# Substitutions in a nanobody designed against a Bacillus tetratricopeptide repeat protein

The target is a tetratricopeptide repeat protein from Bacillus, or possibly one domain of it: GRPAKDRGGRKAETTAAAKWSEEGDYEKVKDALLEAGSKPDASSDTLKLLAYSEIRLGEYENAEKRFEAVVEKDPSDHTSLYYLAWLYAQKGELAKAEQSVERALAEKPDEEMYKALRDEIKKKTAR

The starting nanobody, numbered sequentially like the target, is: DVQLVESGGGSVQAGGSLRLSCAASGRTSSIYETAWFRQAPGKEREFVVAIDFLLGFKSYADSVKGRFTISVDNAKDTVYLQMNSLKPEDTAVYYCAARRFPGSPFRDYDYWGLGTQVTVSS

A model of the two together, with the target as the first chain:
């Protein structure tokens, strides 16, 4: 079988948040990044790490806002488009969900999780 | 670091069932997806099933839909693969794999188990 085959001032806060995400302390991640992630010039890495913590904490509306900001800055960010599609589908916004997952698939056509999400959204739409 | 250990493989007659386990240890909170792959002798490794732990969302290969079910016991950091209605074509070494979110490429799994043999006789 295949065997088979992972630091500074503002950078220290982001590095600490990444470490807390690896440790599963999502409240510390949110607390560390909330101020920076709320600014208009927040980086995509900051926004995504904040959004992942918000999903883990059940704060789906906040996570959606973060991913939308990522996609506004980088419309090809397929990971954010995949999570947005799921979040839109949970709210019943199936047309937006379909558009988002199709954009994710345009970037990564063979990604099994994206294909499965598209199929689930289409099944809900056909009902 | 994360270590994955598969168990539950064995030999069974066609039509039978087995349940595979993938036990994770280490810093498992960083794992966002676990998948099962399989490899038969002389064939390329193929995708069987995956689960996204952030969303609870699951994807099954067409060849196993309706027969295989993935489930999770978060208290034990263990993923299960229930395999029903087994066919000789399911004979393979089954591998558990996991990947970290957010930075991992979806094609590249960061951690792999050593595999467990499943043999299905006619």
């Amino acid at each position: 079988g295949r065997p088979a085959k992972d630091r500074g001032g503002r950078k220290a806060e982001t590095t600490a948040a990444a470490k807390w995400s690896e440790e599963g302390d999502y409240e510390k991640v949110k607390d560390a990044l909330l101020e920076a992630g709320s600014k208009p010039d927040a980086s995509s890495d900051t926004l995504k790490l904040l959004a992942y913590s918000e999903i883990r904490l059940g704060e789906y509306e906040n996570a959606e806002k973060r991913f939308e900001a990522v996609v506004e800055k980088d419309p090809s960010d397929h990971t954010s488009l995949y999570y947005l599609a799921w979040l839109y589908a949970q709210k019943g916004e199936l047309a937006k969900a379909e558009q988002s997952v199709e954009r994710a698939l345009a970037e990564k056509p063979d990604e099994e999780m994206y294909k499965a999400l598209r199929d689930e959204i289409k099944k809900k739409t056909a009902r | 670091d994360v270590q994955l250990v598969e168990s539950g493989g064995g030999s069974v007659q066609a039509g039978g069932s087995l349940r595979l386990s993938c036990a994770a240890s280490g810093r498992t909170s960083s794992i966002y997806e676990t998948a099962w792959f399989r490899q038969a002798p002389g064939k390329e490794r193929e995708f069987v099933v995956a689960i996204d732990f952030l969303l609870g969302f699951k994807s099954y290969a067409d060849s196993v839909k309706g027969r295989f079910t993935i489930s999770v016991d978060n208290a034990k950091d263990t993923v299960y693969l229930q395999m029903n209605s087994l066919k000789p074509e399911d004979t393979a070494v089954y591998y558990c794999a996991a990947r970290r979110f957010p930075g991992s490429p979806f094609r590249d799994y960061d951690y792999w188990g050593l595999g467990t043999q499943v043999t299905v006789s006619s």

All structures here are computed, and every statement about binding is a prediction drawn from a modeled interface, not a measurement.

1. What does Arg99Val do in the binder's CDR3 loop? It is predicted to be damaging. Arg99 forms a salt bridge with the target's Glu111, whereas the valine variant cannot be placed on the target with confidence. Losing the positive partner for that glutamate is the likely cause, and the starting design remains the baseline.

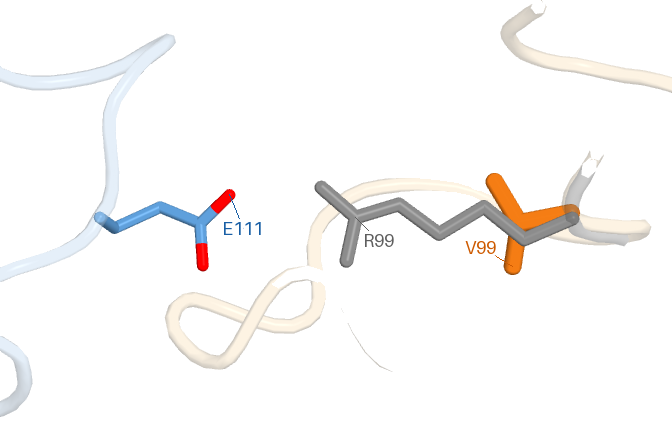
Arg99Val, laid onto the earlier pose near target Glu111, with the old side chain gray, the new one orange and target residues blue. Dashes in these pictures mark polar contacts in a single prediction; the description keeps to bonds found in a majority of the models.

2. How does Phe101Val, also in CDR3, fare? It is predicted to be tolerated, with little change in binding. Valine rests against the target's Tyr52 as phenylalanine does, suggesting that this contact needs no aromatic ring. Binder Arg27 and Ser30 also pick up contacts with target Glu22, but with no clear gain the substitution is not kept.

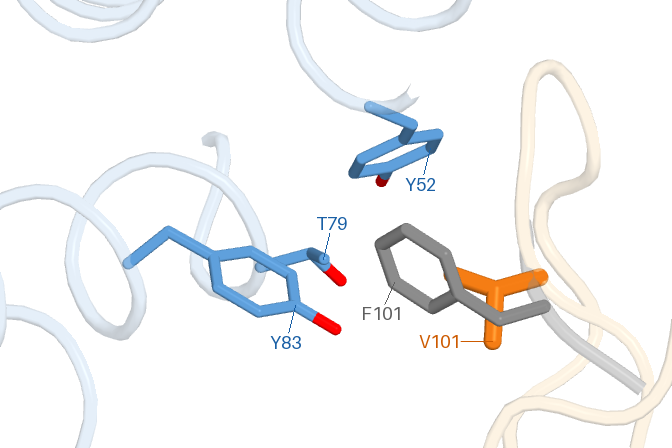
Phe101Val with target Tyr52, Thr79 and Tyr83.

3. What follows from Phe53Leu in CDR2? The variant is predicted to bind more tightly and becomes the baseline. Both side chains only graze the target's Arg56, so the contacts do not explain the gain.

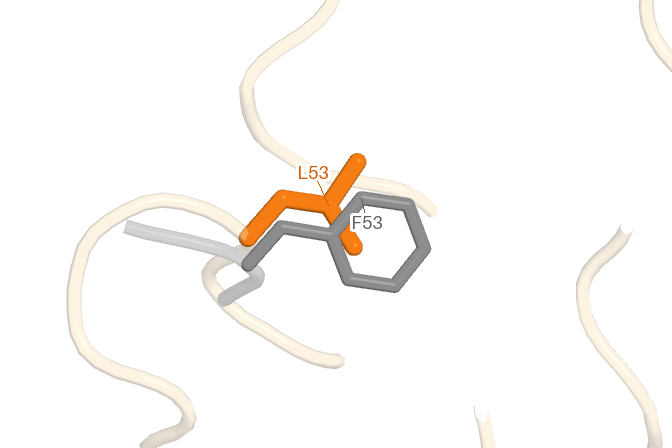
Phe53Leu, with no target residue near enough to draw.

4. What happens when Asp52Lys and Leu54Met in CDR2 are combined with Pro105Gln in CDR3? Binding is predicted to be much weaker, and the set is dropped. In the baseline, Asp52 hydrogen-bonds to target Tyr82 and Tyr83, Leu54 lies against target Tyr52, Ile55, Arg56 and Tyr83, and the backbone of Pro105 hydrogen-bonds to target His78. The variant has no reliable bound arrangement. Lysine cannot accept hydrogen bonds as aspartate does, but no single substitution can be blamed.

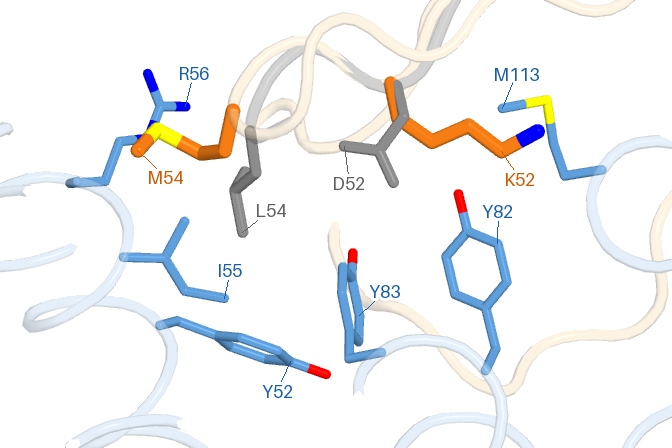
Leu54Met and Asp52Lys, laid onto the earlier pose with target Tyr52, Ile55, Arg56, Tyr82, Tyr83 and Met113.

5. What about Leu55Lys in CDR2? This substitution is predicted to be highly damaging and is discarded. Leu55 nestles among the target's Ile55, Tyr82, Tyr83 and Trp86, and with lysine the model finds no convincing placement. Burying a polar end group in this largely nonpolar patch is probably costly.

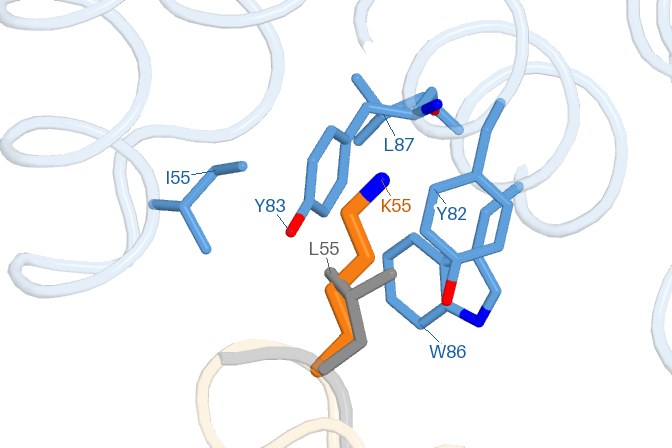
Leu55Lys, laid onto the earlier pose with target Ile55, Tyr82, Tyr83, Trp86 and Leu87.

6. How does Pro105Leu affect binding? The prediction is a weaker complex, so proline stays. The backbone hydrogen bond to target His78 disappears and leucine makes no lasting contact, although binder Pro102 now meets target Ala18. Proline's rigid ring may hold CDR3 in a shape that suits the interface.

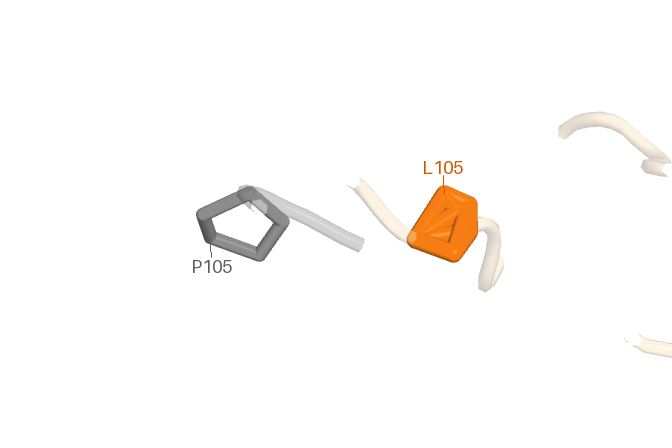
Pro105Leu, with the old binder laid onto the new pose and no target residue near enough to draw.

7. What does Arg99Tyr do? It is predicted to weaken binding greatly, and the baseline stands. The salt bridge to target Glu111 is lost, and tyrosine finds no consistent contact in its place. With both a small and a large neutral residue faring poorly, arginine's charge appears to be what counts.

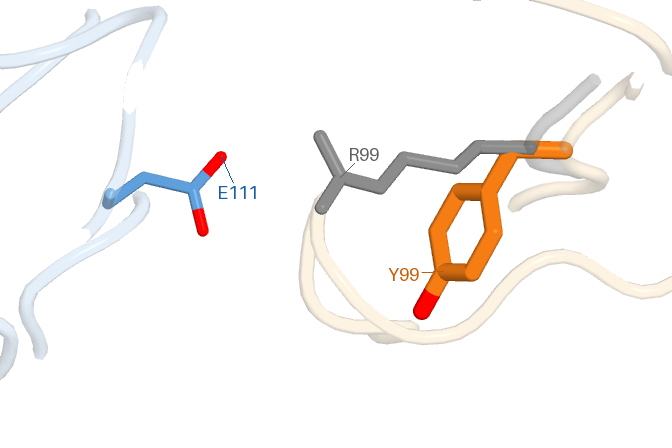
Arg99Tyr with target Glu111.

8. Where does Phe57Trp in CDR2 lead? The variant is predicted to bind much more weakly and is set aside. Phenylalanine lies against Met113, Ala116 and Leu117 on a target helix, while tryptophan keeps only the first two. Its larger ring system may fit this surface poorly.

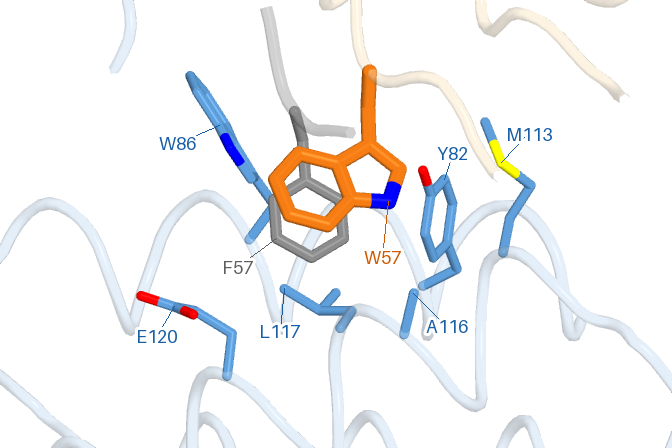
Phe57Trp with target Tyr82, Trp86, Met113, Ala116, Leu117 and Glu120.

9. What is the effect of Asp52Ser? It is predicted to be damaging, so aspartate is retained. The hydrogen bonds to target Tyr82 and Tyr83 give way to a glancing contact with target Met113. Elsewhere, binder Ser59 moves from target Met113 to Glu112, and binder Ser29 gains a backbone hydrogen bond to target Arg56. Serine is probably unable to reach both tyrosine hydroxyls as a carboxylate can.

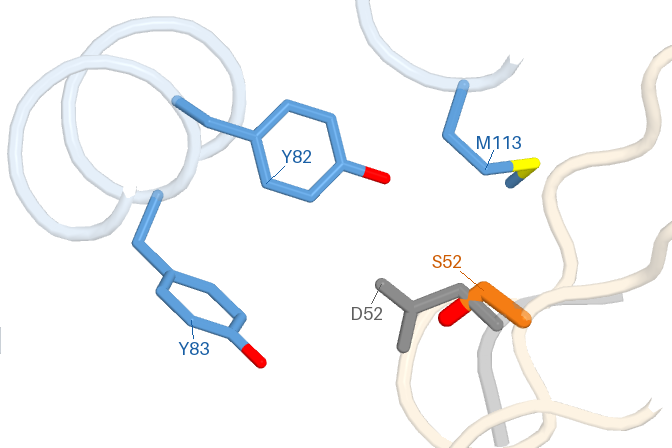
Asp52Ser with target Tyr82, Tyr83 and Met113.

10. How does Phe101Leu compare with the baseline? It is predicted to be advantageous and is carried forward alongside Phe53Leu. Phenylalanine here touches target Lys48, Leu49 and Tyr52, and leucine keeps only Tyr52. Binder Phe106 gains contact with target His78, while binder Arg100 loses its salt bridge to target Glu22. These changes do not readily explain the gain, though leucine, like valine, suggests that an aliphatic side chain suffices.

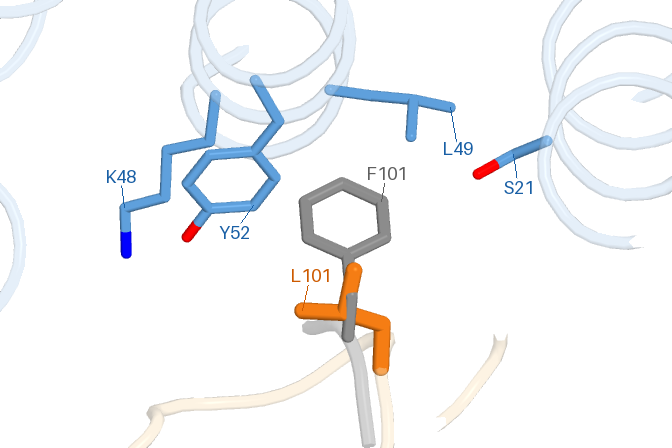
Phe101Leu with target Ser21, Lys48, Leu49 and Tyr52.

11. What comes of combining Tyr32Arg in CDR1, Phe57Trp in CDR2 and Phe106Tyr in CDR3? The trio is predicted to be highly damaging and is not kept. Binder position 32 trades a faint contact with target Tyr83 for a hydrogen bond to target Ser21, and position 106 moves from target His78 and Lys108 to Glu111. Position 57 loses target Trp86 and gains Glu120. New contacts from binder Ser29 and Ser30 to target residues 22 to 24 do not compensate. Phe57Trp is a plausible contributor, given its result alone, but the other two may share the blame.

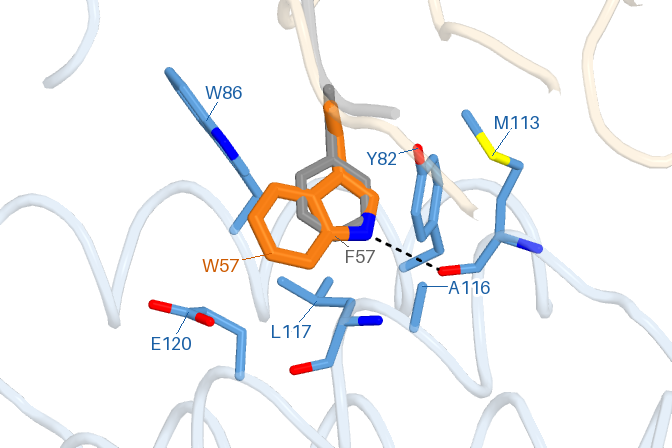
Phe57Trp, one of this variant's substitutions, with target Tyr82, Trp86, Met113, Ala116, Leu117 and Glu120.

12. And Phe57Leu? The model predicts it to be tolerated, leaving binding about the same and the baseline unchanged. Leucine preserves the contacts with target Met113, Ala116 and Leu117 and exchanges Trp86 for Tyr82. Binder Ser59 shifts from target Met113 to Glu112, and binder Phe106 leaves target His78. A moderately sized hydrophobic side chain seems to be enough at position 57.

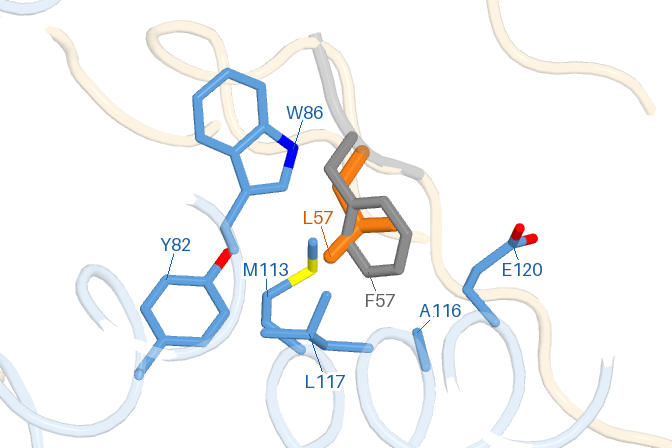
Phe57Leu with target Tyr82, Trp86, Met113, Ala116, Leu117 and Glu120.

13. What does Leu55Gln do? Far weaker binding is predicted, and leucine stays. In place of leucine's fit against target Ile55, Tyr82, Tyr83 and Trp86, there is again no dependable model of the complex. Glutamine is neutral, so polarity, even without lysine's charge, seems to suit this patch poorly.

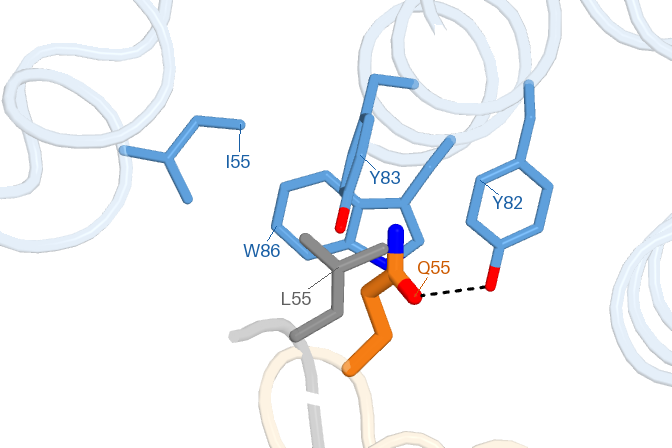
Leu55Gln with target Ile55, Tyr82, Tyr83 and Trp86.

14. How does Tyr32Thr in CDR1 fare? This variant is predicted to bind more weakly and is passed over. Tyrosine and threonine both just brush the target's Tyr83, so the contacts leave the loss unexplained.

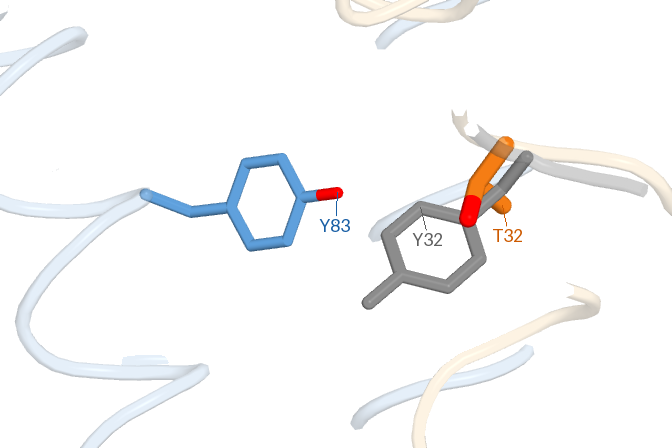
Tyr32Thr with target Tyr83.

15. What happens when Thr34Met in CDR1 joins Leu54Ala and Phe57Leu in CDR2? The variant is predicted to bind much more tightly, and all three are kept. Thr34 has no consistent contact, whereas Met34 lies against target Trp20. Ala54 retains target Tyr52 and Arg56 but gives up Ile55 and Tyr83, and Leu57 retains target Met113, Ala116 and Leu117 but not Trp86. The binder shifts on the target: its Ser29 leaves target Glu22 and rests on Tyr26, its Ile31 backbone hydrogen-bonds to target Tyr52, and its Tyr32 settles against target Tyr83. Binder Leu55 and Ser59 lose target Ile55 and Met113, respectively. Perhaps alanine makes room for the shift while methionine supplies a nonpolar partner for tryptophan. Phe57Leu alone changes little, but the credit cannot be divided with certainty.

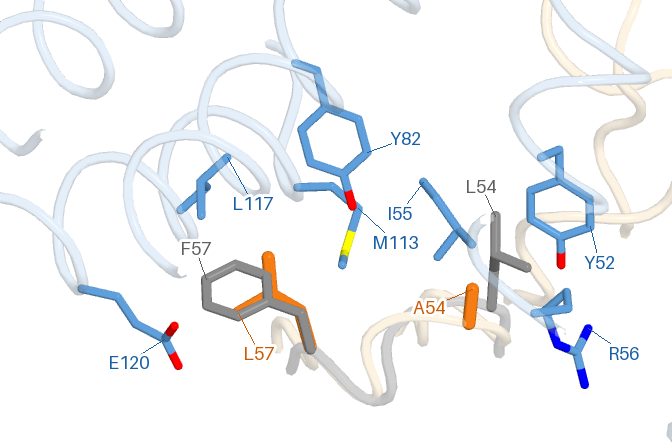
Phe57Leu and Leu54Ala with target Tyr52, Ile55, Arg56, Tyr82, Met113, Leu117 and Glu120.

The best design overall carries Thr34Met, Phe53Leu, Leu54Ala, Phe57Leu and Phe101Leu, and is predicted to bind far more tightly than the start, with a confidently modeled interface: DVQLVESGGGSVQAGGSLRLSCAASGRTSSIYEMAWFRQAPGKEREFVVAIDLALGLKSYADSVKGRFTISVDNAKDTVYLQMNSLKPEDTAVYYCAARRLPGSPFRDYDYWGLGTQVTVSS

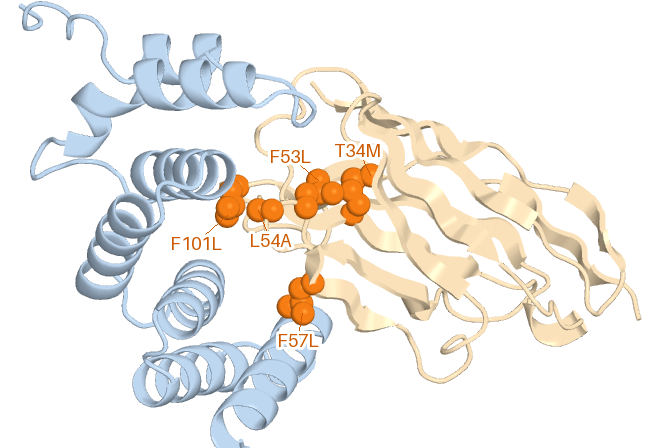
The final complex, with the target pale blue, the binder pale orange and side chains that differ from the start as orange spheres.

The predictions favor a binder with a hydrophobic center and well-placed polar anchors. Binder position 55 calls for a nonpolar residue such as leucine against target Tyr82, Tyr83 and Trp86, and position 57 for leucine or phenylalanine against target Met113, Ala116 and Leu117. Leucine is favored at 101, beside target Tyr52, and at 53. The anchors are binder Asp52, hydrogen-bonded to target Tyr82 and Tyr83, and binder Arg99, paired with target Glu111. In the final model, binder Met34, Leu53, Thr28, Val72, Asp77 and Val79 also gather around target Trp20, although Met34 and the small Ala54 are supported only as part of a combination. The predictions argue against polar residues at binder position 55, tryptophan at 57, neutral replacements for Arg99, and the substitutions Asp52Ser, Pro105Leu and Tyr32Thr.